Interviewer: What is the target?

Designer: It is a DUF4265 domain-containing protein from Bacteroidota, possibly a single domain of it. The binder is an 85-residue minibinder.

Interviewer: The target sequence is: MDKKVILTYYDVEDKLAEEVLWIEPINEKVTYQVKSIPFFAPNIAYNDIIAVEEDNGHLYFDDIVEASEHSTIQIVFFKKEKIVEVLKDIETLKCSWEGMHEQKLLAIDVSPEINYKEIRDYLEKQFENKIFDYKEACLSEKHLNDLK

The starting binder is: NRFRDRDDEEDGLSPEALARRLERIFLLYIDRDHRRGPENVENMRLAVDVLLEDVPSVTPADIDAAMAGPTIAERLARFKALLGL

Here is the predicted structure of the unmutated complex.
């Protein structure tokens, strides 16, 4: 059964903010696997195995137990008319995505079997063409090695 | 692969929703290294322009004044004040 975890991070004004991710239990109430793509929280990726703490029926992120070697890219668009074309490109690159259409935001999951150099080259090309800006919110060790 | 239809509480027309969307854009730029430091202001402006293009009460001059803030937090504070928050 899918559950939710609350991640806290510091916002632009240095205040605590929350993001909710979908999770699946590995060991009920102790460890879970991340099953959605983070839009705002740093240093977390799809399929990471995490520890949680329960408080008043809510699950809160505690720590990474095992990194999945997935990477997370967060995108903000400069040209809203390019969003559909970019989604097609992402799927051609074998990546998964989640988006917030009205906010012109996209979050991308890069699985470990993908050569990250191809992803980075694509991202830089779109940035140079003023399509979007991006943040490498979580780069796995595997994907960092792809760049060497 | 999906879009989240996550505006079930507030629409993008309220000052609070616009401020939240602006903050979400600005989150991408916090902790960015200085490799793109001067360009980050220009890039942030491009993203802000797209978000606010359908908000006629906010003029280009208003955006210029807010983006003149020396830090990302100051810029957000100026946008919040502009929106009446």
């Amino acid at each position: 059964m899918d559950k939710k975890v609350i991640l806290t991070y510091y916002d632009v004004e240095d205040k605590l903010a929350e993001e909710v991710l979908w999770i699946e239990p590995i060991n009920e109430k102790v460890t879970y696997q991340v099953k959605s793509i983070p839009f705002f929280a740093p240093n977390i990726a799809y399929n990471d195995i995490i520890a949680v703490e329960e408080d008043n029926g809510h699950l809160y992120f505690d720590d990474i137990v095992e990194a999945s070697e997935h990477s997370t890219i967060q995108i903000v668009f400069f040209k809203k008319e390019k969003i559909v074309e970019v989604l097609k490109d992402i799927e051609t690159l074998k990546c998964s995505w989640e988006g917030m259409h009205e906010q012109k935001l996209l979050a991308i999951d890069v699985s470990p079997e993908i050569n990250y150099k191809e992803i980075r080259d694509y991202l830089e090309k779109q940035f140079e063409n003023k399509i979007f800006d991006y943040k490498e919110a979580c780069l796995s060790e595997k994907h960092l090695n792809d760049l060497k | 692969n999906r879009f989240r239809d996550r505006d079930d509480e507030e629409d993008g027309l309220s000052p609070e929703a616009l401020a939240r969307r602006l903050e979400r854009i600005f989150l991408l730029y916090i902790d960015r290294d200085h490799r793109r430091g001067p360009e980050n202001v220009e890039n942030m402006r491009l993203a802000v322009d797209v978000l606010l293009e359908d908000v006629p009460s906010v003029t280009p001059a208003d955006i210029d004044a807010a983006m003149a803030g020396p830090t990302i937090a100051e810029r957000l504070a100026r946008f919040k004040a502009l929106l009446g928050l």

Where does it sit?

Designer: It lies across the target's strands and neighboring loops. Its N-terminal strand runs beside target W97 to G99, helix 1 reaches from V12 to K135, and helix 2 covers F78. All structures and effects on binding here are computed predictions, not measurements. Each round mutates the parent sequence, the best binder so far.

Interviewer: Round 1 pairs R21->M in helix 1 with D49->R in helix 2. R21 rests against target Q103, while D49 has no lasting contact.

Designer: Predicted binding is stronger, and both mutations enter the parent sequence. M21 settles against target M100, H101 and L105, while R49 stays free. The N-terminal segment also rearranges, bringing binder R2 to target Y46 and binder R6 to I37 and F39. Methionine plausibly suits that largely nonpolar patch better than a charge does, but neither mutation is tested alone.

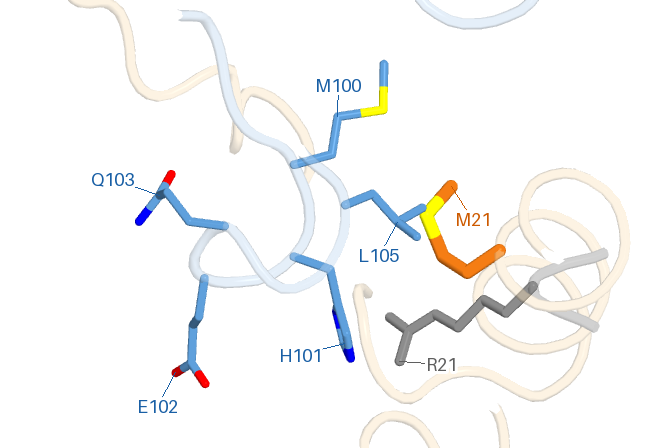
R21->M near target M100, H101 and L105, with the old side chain gray, the new one orange and target residues blue. Dashes in these pictures mark polar contacts in a single prediction; the description keeps to bonds found in a majority of the models.

Interviewer: Round 2 is I72->V in helix 4, where the isoleucine leans on target V12.

Designer: The modelled interface deteriorates sharply. Valine still reaches V12, but the N-terminal segment slips back toward its starting arrangement, losing the Y46 and I37 contacts. The shorter side chain may support the binder less well, though the local contacts don't explain so large an effect.

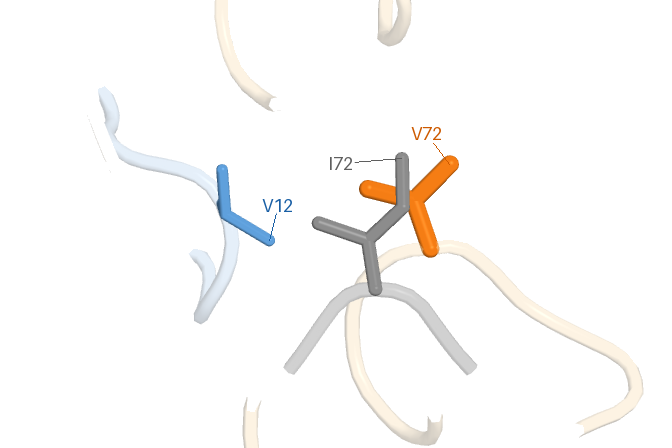
I72->V beside target V12.

Interviewer: Round 3 combines L13->I, in a loop grazing target H101, with A47->L, in helix 2 against target V76.

Designer: It comes out far behind, and the prediction cannot place the binder reliably. Leucine may be too big for the space by V76, but L13->I could also be responsible.

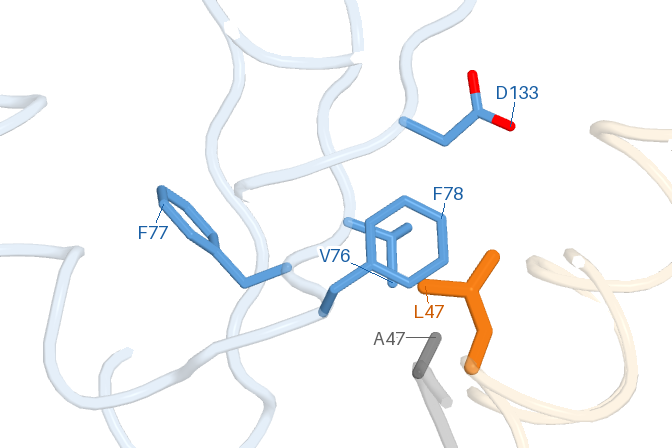
A47->L with target V76, F77, F78 and D133.

Interviewer: Round 4 tries A47->G with R32->I. Loop residue R32 forms a salt bridge with target D133 and a hydrogen bond to the Y134 backbone.

Designer: Predicted binding is much weaker, and the binder shifts. I32 lies against target D133, Y134 and K135 without those polar bonds, and G47 only brushes F77 and F78. Both the lost charge pair and a helix loosened by glycine could contribute.

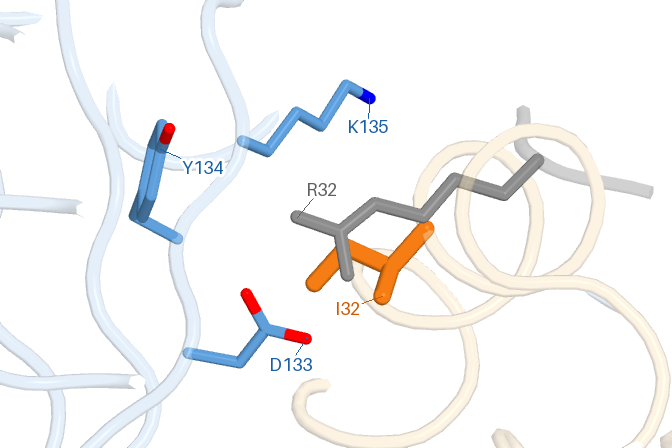
R32->I near target D133, Y134 and K135, with the old binder laid onto the new pose.

Interviewer: Round 5 has I25->V and E53->W. In helix 1, I25 touches target L105, and in helix 2, E53 forms a salt bridge with target K80.

Designer: The prediction is essentially unchanged, so the parent sequence stays. V25 touches target V76 instead, and W53 lies along K80. Ring contact with the lysine's carbon chain may make up for the salt bridge, or the mutations may offset each other.

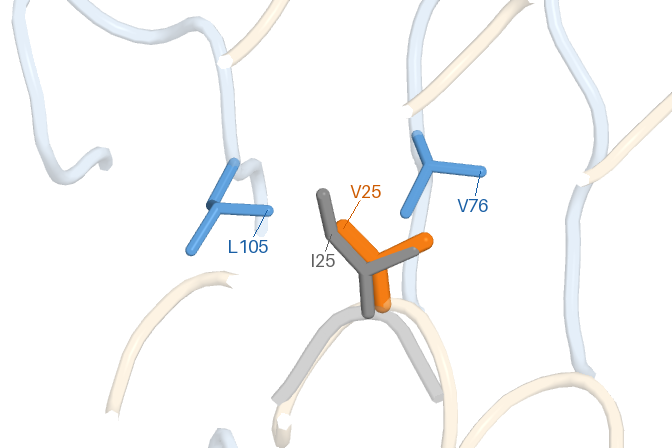
I25->V with target V76 and L105.

Interviewer: Round 6 brings F3->W and N43->W. Strand residue F3 sits on target W97, and N43 of helix 2 sits on target F78.

Designer: The pair is predicted to destabilize the complex severely. W3 spreads to target I83, L87 and G99 through H101, and W43 adds F127 and K130, but binder R6 loses its bonds to I37 and E98. The large rings may gain surface at the cost of better interactions elsewhere.

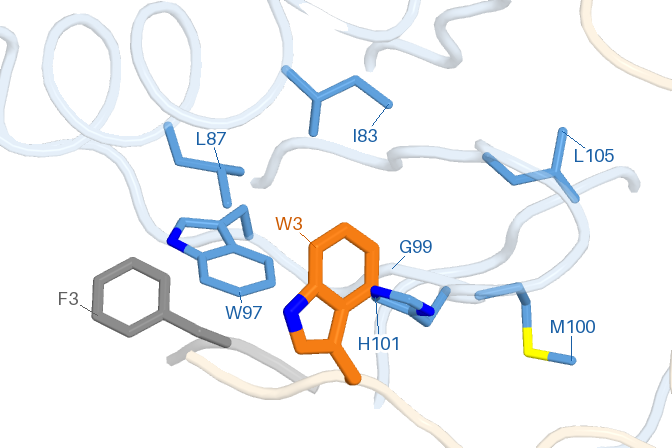
F3->W near target I83, L87 and W97, with the old binder laid onto the new pose.

Interviewer: Round 7 is E23->D in helix 1. E23 touches target V12 and D11, despite sharing the charge of D11.

Designer: This comes out behind in the prediction. D23 keeps those neighbors and is now also close to target E13. The shorter side chain probably holds its negative charge less comfortably in this acidic patch.

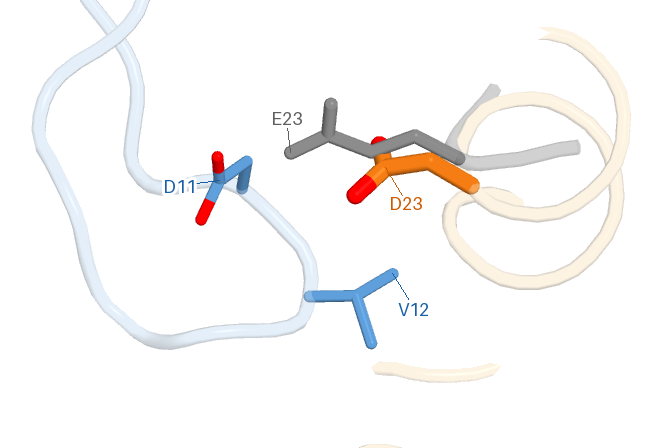
E23->D beside target D11 and V12.

Interviewer: Round 8 revisits the partner of target K80 with E53->G.

Designer: Predicted binding is weaker. Glycine makes no lasting contact, and the binder moves. Since the tryptophan variant held level, the position seems to need a side chain that reaches K80, not necessarily an acid. Glycine may also weaken the helix.

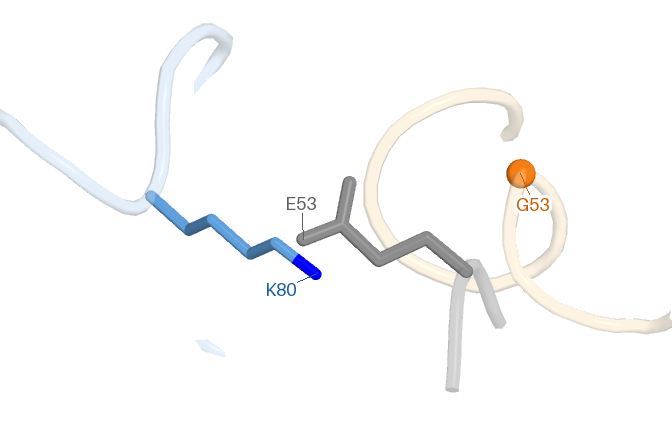
E53->G near target K80.

Interviewer: Round 9 couples F3->I, at target W97, with I30->D, in helix 1 against target V12.

Designer: The modelled interface holds about level, and neither mutation is kept. Each new residue retains its predecessor's partner, while binder R32 trades its salt bridge with target D133 for one with D14. Position 3 apparently needs no aromatic ring.

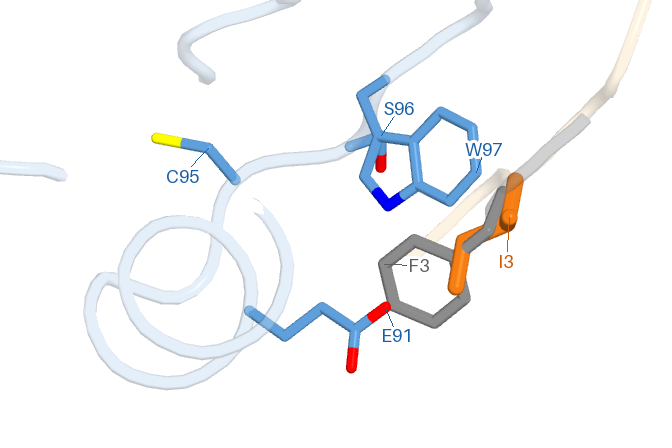
F3->I with target E91, S96 and W97.

Interviewer: Round 10 is R2->K with A73->I. Loop residue R2 hydrogen-bonds to target Y46 and, through its backbone, to S96 and W97. A73 in helix 4 just grazes target V12 and E13.

Designer: The modelled interface deteriorates greatly. I73 rests on V12, but K2 has only a backbone pairing with target G99, and binder R6 loses I37, F39 and its E98 salt bridge. Lysine may be unable to replace arginine's broad hydrogen-bonding head, though A73->I could share the blame.

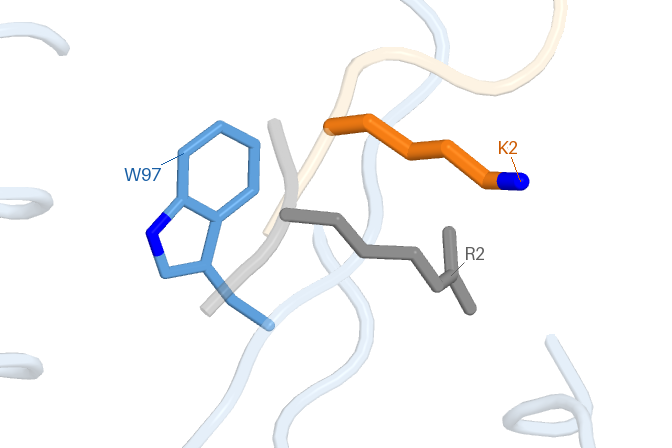
R2->K near target W97, with the old binder laid onto the new pose.

Interviewer: Round 11 joins F26->K and V50->W. F26 in helix 1 skims target V12, and V50 in helix 2 nestles among target F78, K80 and K104.

Designer: The variant falls far behind in the prediction, with no dependable placement on the target. Tryptophan could overfill the valine's niche, and lysine could disrupt the binder's own hydrophobic packing. The two effects can't be separated.

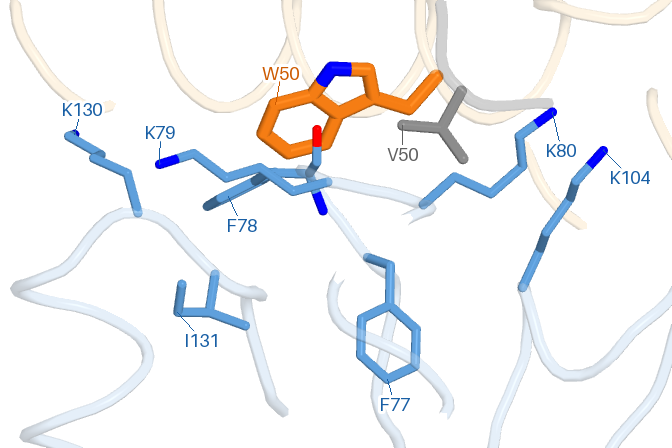
V50->W near target F78, K80 and K104, with the variant laid onto the earlier design's pose.

Interviewer: Round 12 makes just N43->Y, at target F78.

Designer: Predicted binding is far weaker. Y43 touches F78 and adds target F127, but the N-terminal contacts with Y46 and I37 disappear. Together with the tryptophan variant, this suggests that a large ring here upsets the binder's overall seating.

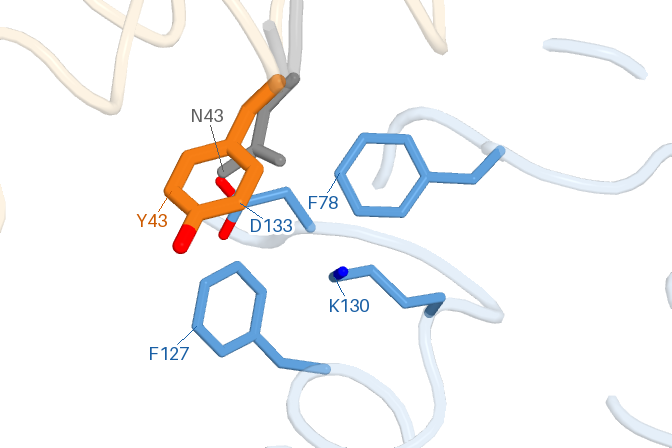
N43->Y with target F78, F127 and K130.

Interviewer: Round 13 is E39->K in helix 2, where the glutamate lightly touches target F127 and K130.

Designer: It is predicted to destabilize the complex markedly. K39 has no steady partner, and the N-terminal segment slips again. Reversing the charge near K130 may turn attraction into repulsion, although the original contact is faint for such a large loss.

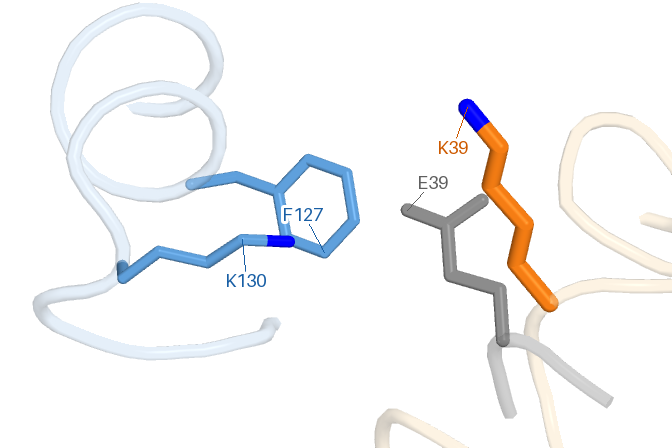
E39->K near target F127 and K130.

Interviewer: Round 14 tests R6->M and L51->F. Loop residue R6 forms a salt bridge with target E98, bonds to the I37 and G99 backbones, and touches F39 and M100. L51 in helix 2 rests on target H101.

Designer: The modelled interface deteriorates. In a shifted pose, M6 touches only target Q103, and F51 hardly reaches E102. Methionine cannot supply arginine's charge or side-chain hydrogen bonds, but the H101 contact is lost too, so the cause is uncertain.

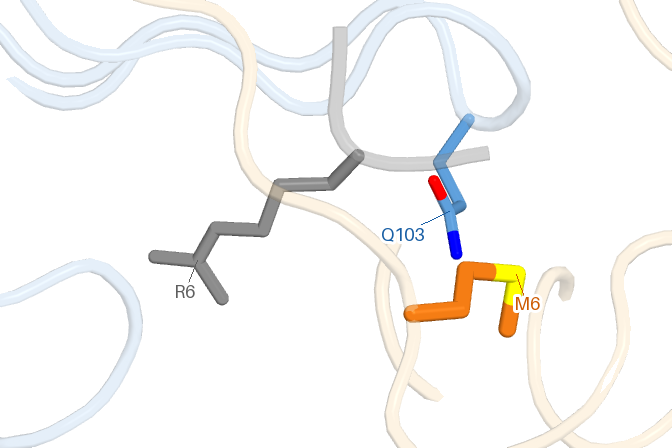
R6->M near target Q103, with the old binder laid onto the new pose.

Interviewer: Round 15 takes L51->F with R20->K, a helix 1 position with no steady target contact.

Designer: This also comes out behind in the prediction. K20 stays unengaged, while F51 again leaves H101 and the pose shifts. The repeat suggests that phenylalanine fits poorly here, though it never appears alone.

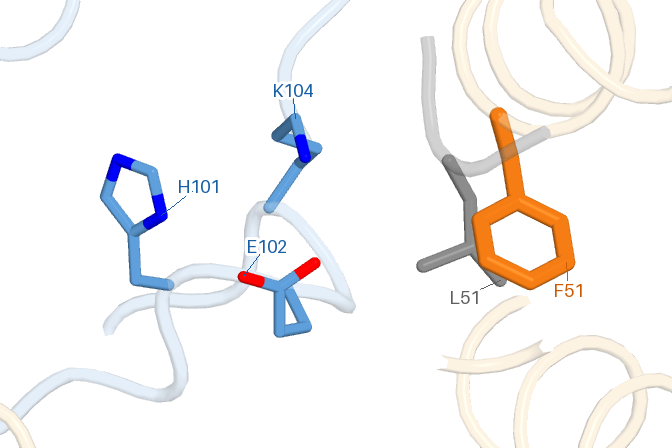
L51->F with target H101, E102 and K104.

Interviewer: Round 16 is D5->N in the strand, where D5 brushes target W97, G99 and Q103.

Designer: The modelled interface improves, and N5 joins the parent sequence. Its own contacts stay faint, but helix 1 engages further: binder R20 meets target F40, R24 meets Q74, and I25 meets V76. Removing a negative charge may help against this acidic target, though the link to helix 1 is unclear.

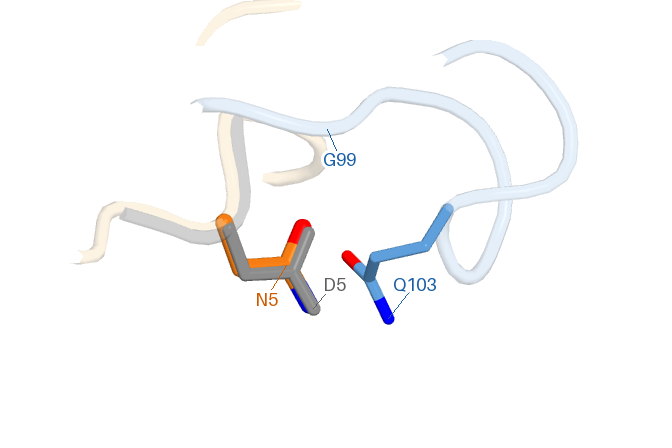
D5->N near target G99 and Q103.

Interviewer: Round 17 pairs H34->R in a loop with M67->K in helix 3. Neither original residue steadily touches the target.

Designer: Predicted binding is much weaker. The replacements make no lasting contact either, yet binder E23 loses target V12 and binder I25 loses L105. The effect is presumably indirect.

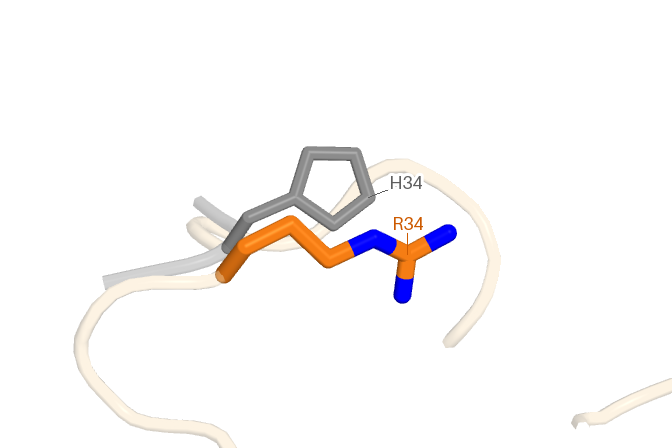
H34->R, with no target residue close enough to draw.

Interviewer: Round 18 is V48->A in helix 2, also without a steady target contact.

Designer: It is predicted to destabilize the complex. A48 stays off the target, while binder R20 loses target E18 and F40, and binder E23 loses its bond to the V12 backbone. Valine may help hold the binder's helices in place.

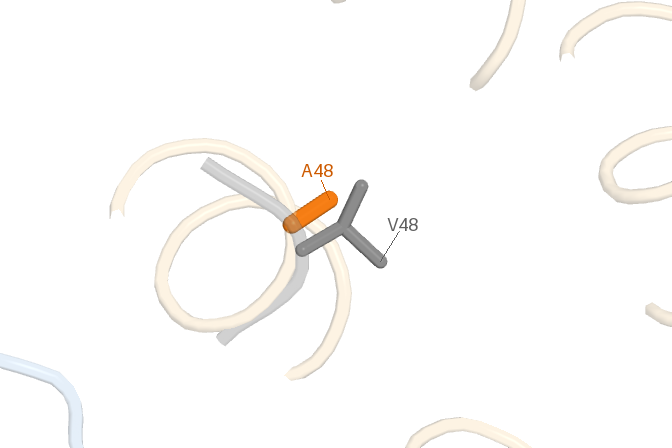
V48->A, with no target residue near enough to show.

Interviewer: Round 19 takes M67->K alone, away from the interface.

Designer: It comes out behind in the prediction. K67 makes no contact, but binder L27 loses its bond to target K135, and binder I72 leaves V12. Methionine may support the fold. The drop is smaller than in round 17, suggesting that H34->R added its own cost there.

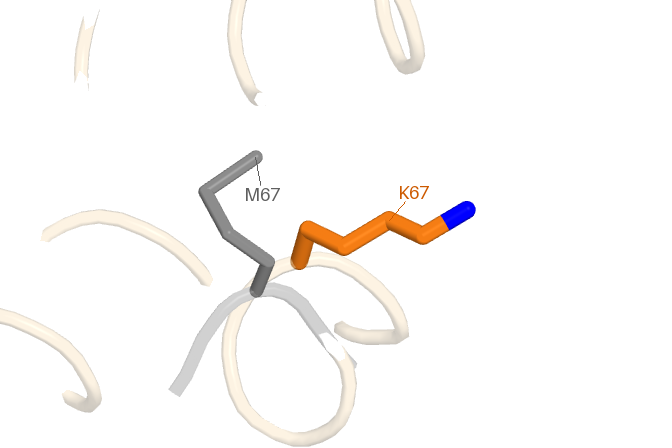
M67->K, with no target residue within drawing range.

Interviewer: Which design is best overall?

Designer: The one from round 16, carrying D5->N, R21->M and D49->R. Its predicted binding is far stronger than the starting binder's, and its interface is modelled with confidence.

Its sequence is: NRFRNRDDEEDGLSPEALARMLERIFLLYIDRDHRRGPENVENMRLAVRVLLEDVPSVTPADIDAAMAGPTIAERLARFKALLGL

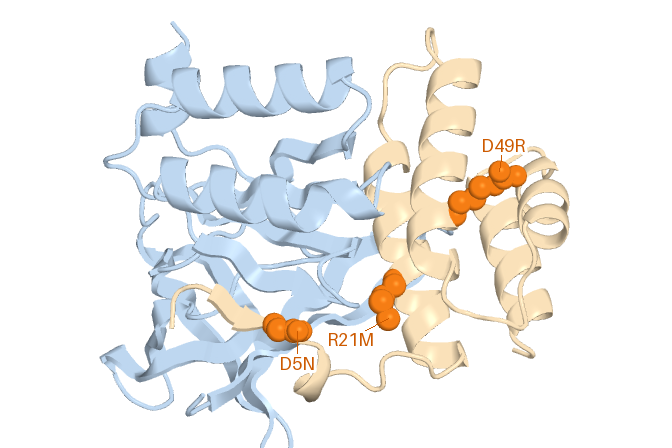
The whole final complex, with the target pale blue, the binder pale orange and side chains that differ from the start as orange spheres.

Interviewer: What does this target want from a binder?

Designer: The predictions favor an N-terminal segment paired with the backbone of target W97 and G99, with arginines at binder positions 2 and 6 reaching target D109 and E98, a hydrophobic residue at 3, and neutral asparagine at 5. Helix 1 offers nonpolar side chains: M21 to target H101 and L105, I25 and L28 to V76, and L27 to Y9 and F40. Binder R32 pairs with target D133, and I72 rests on V12.

In helix 2, they favor compact residues at 43, 47 and 50 against target V76 and F78, leucine at 51 for H101, and a side chain at 53 that reaches K80. Several of these preferences rest on paired mutations and remain tentative.

They disfavor large rings at 43, lysine at 39, glycine at 53, and shortening E23 or I72. Binder V48 and M67 are also best preserved, even though neither steadily touches the target.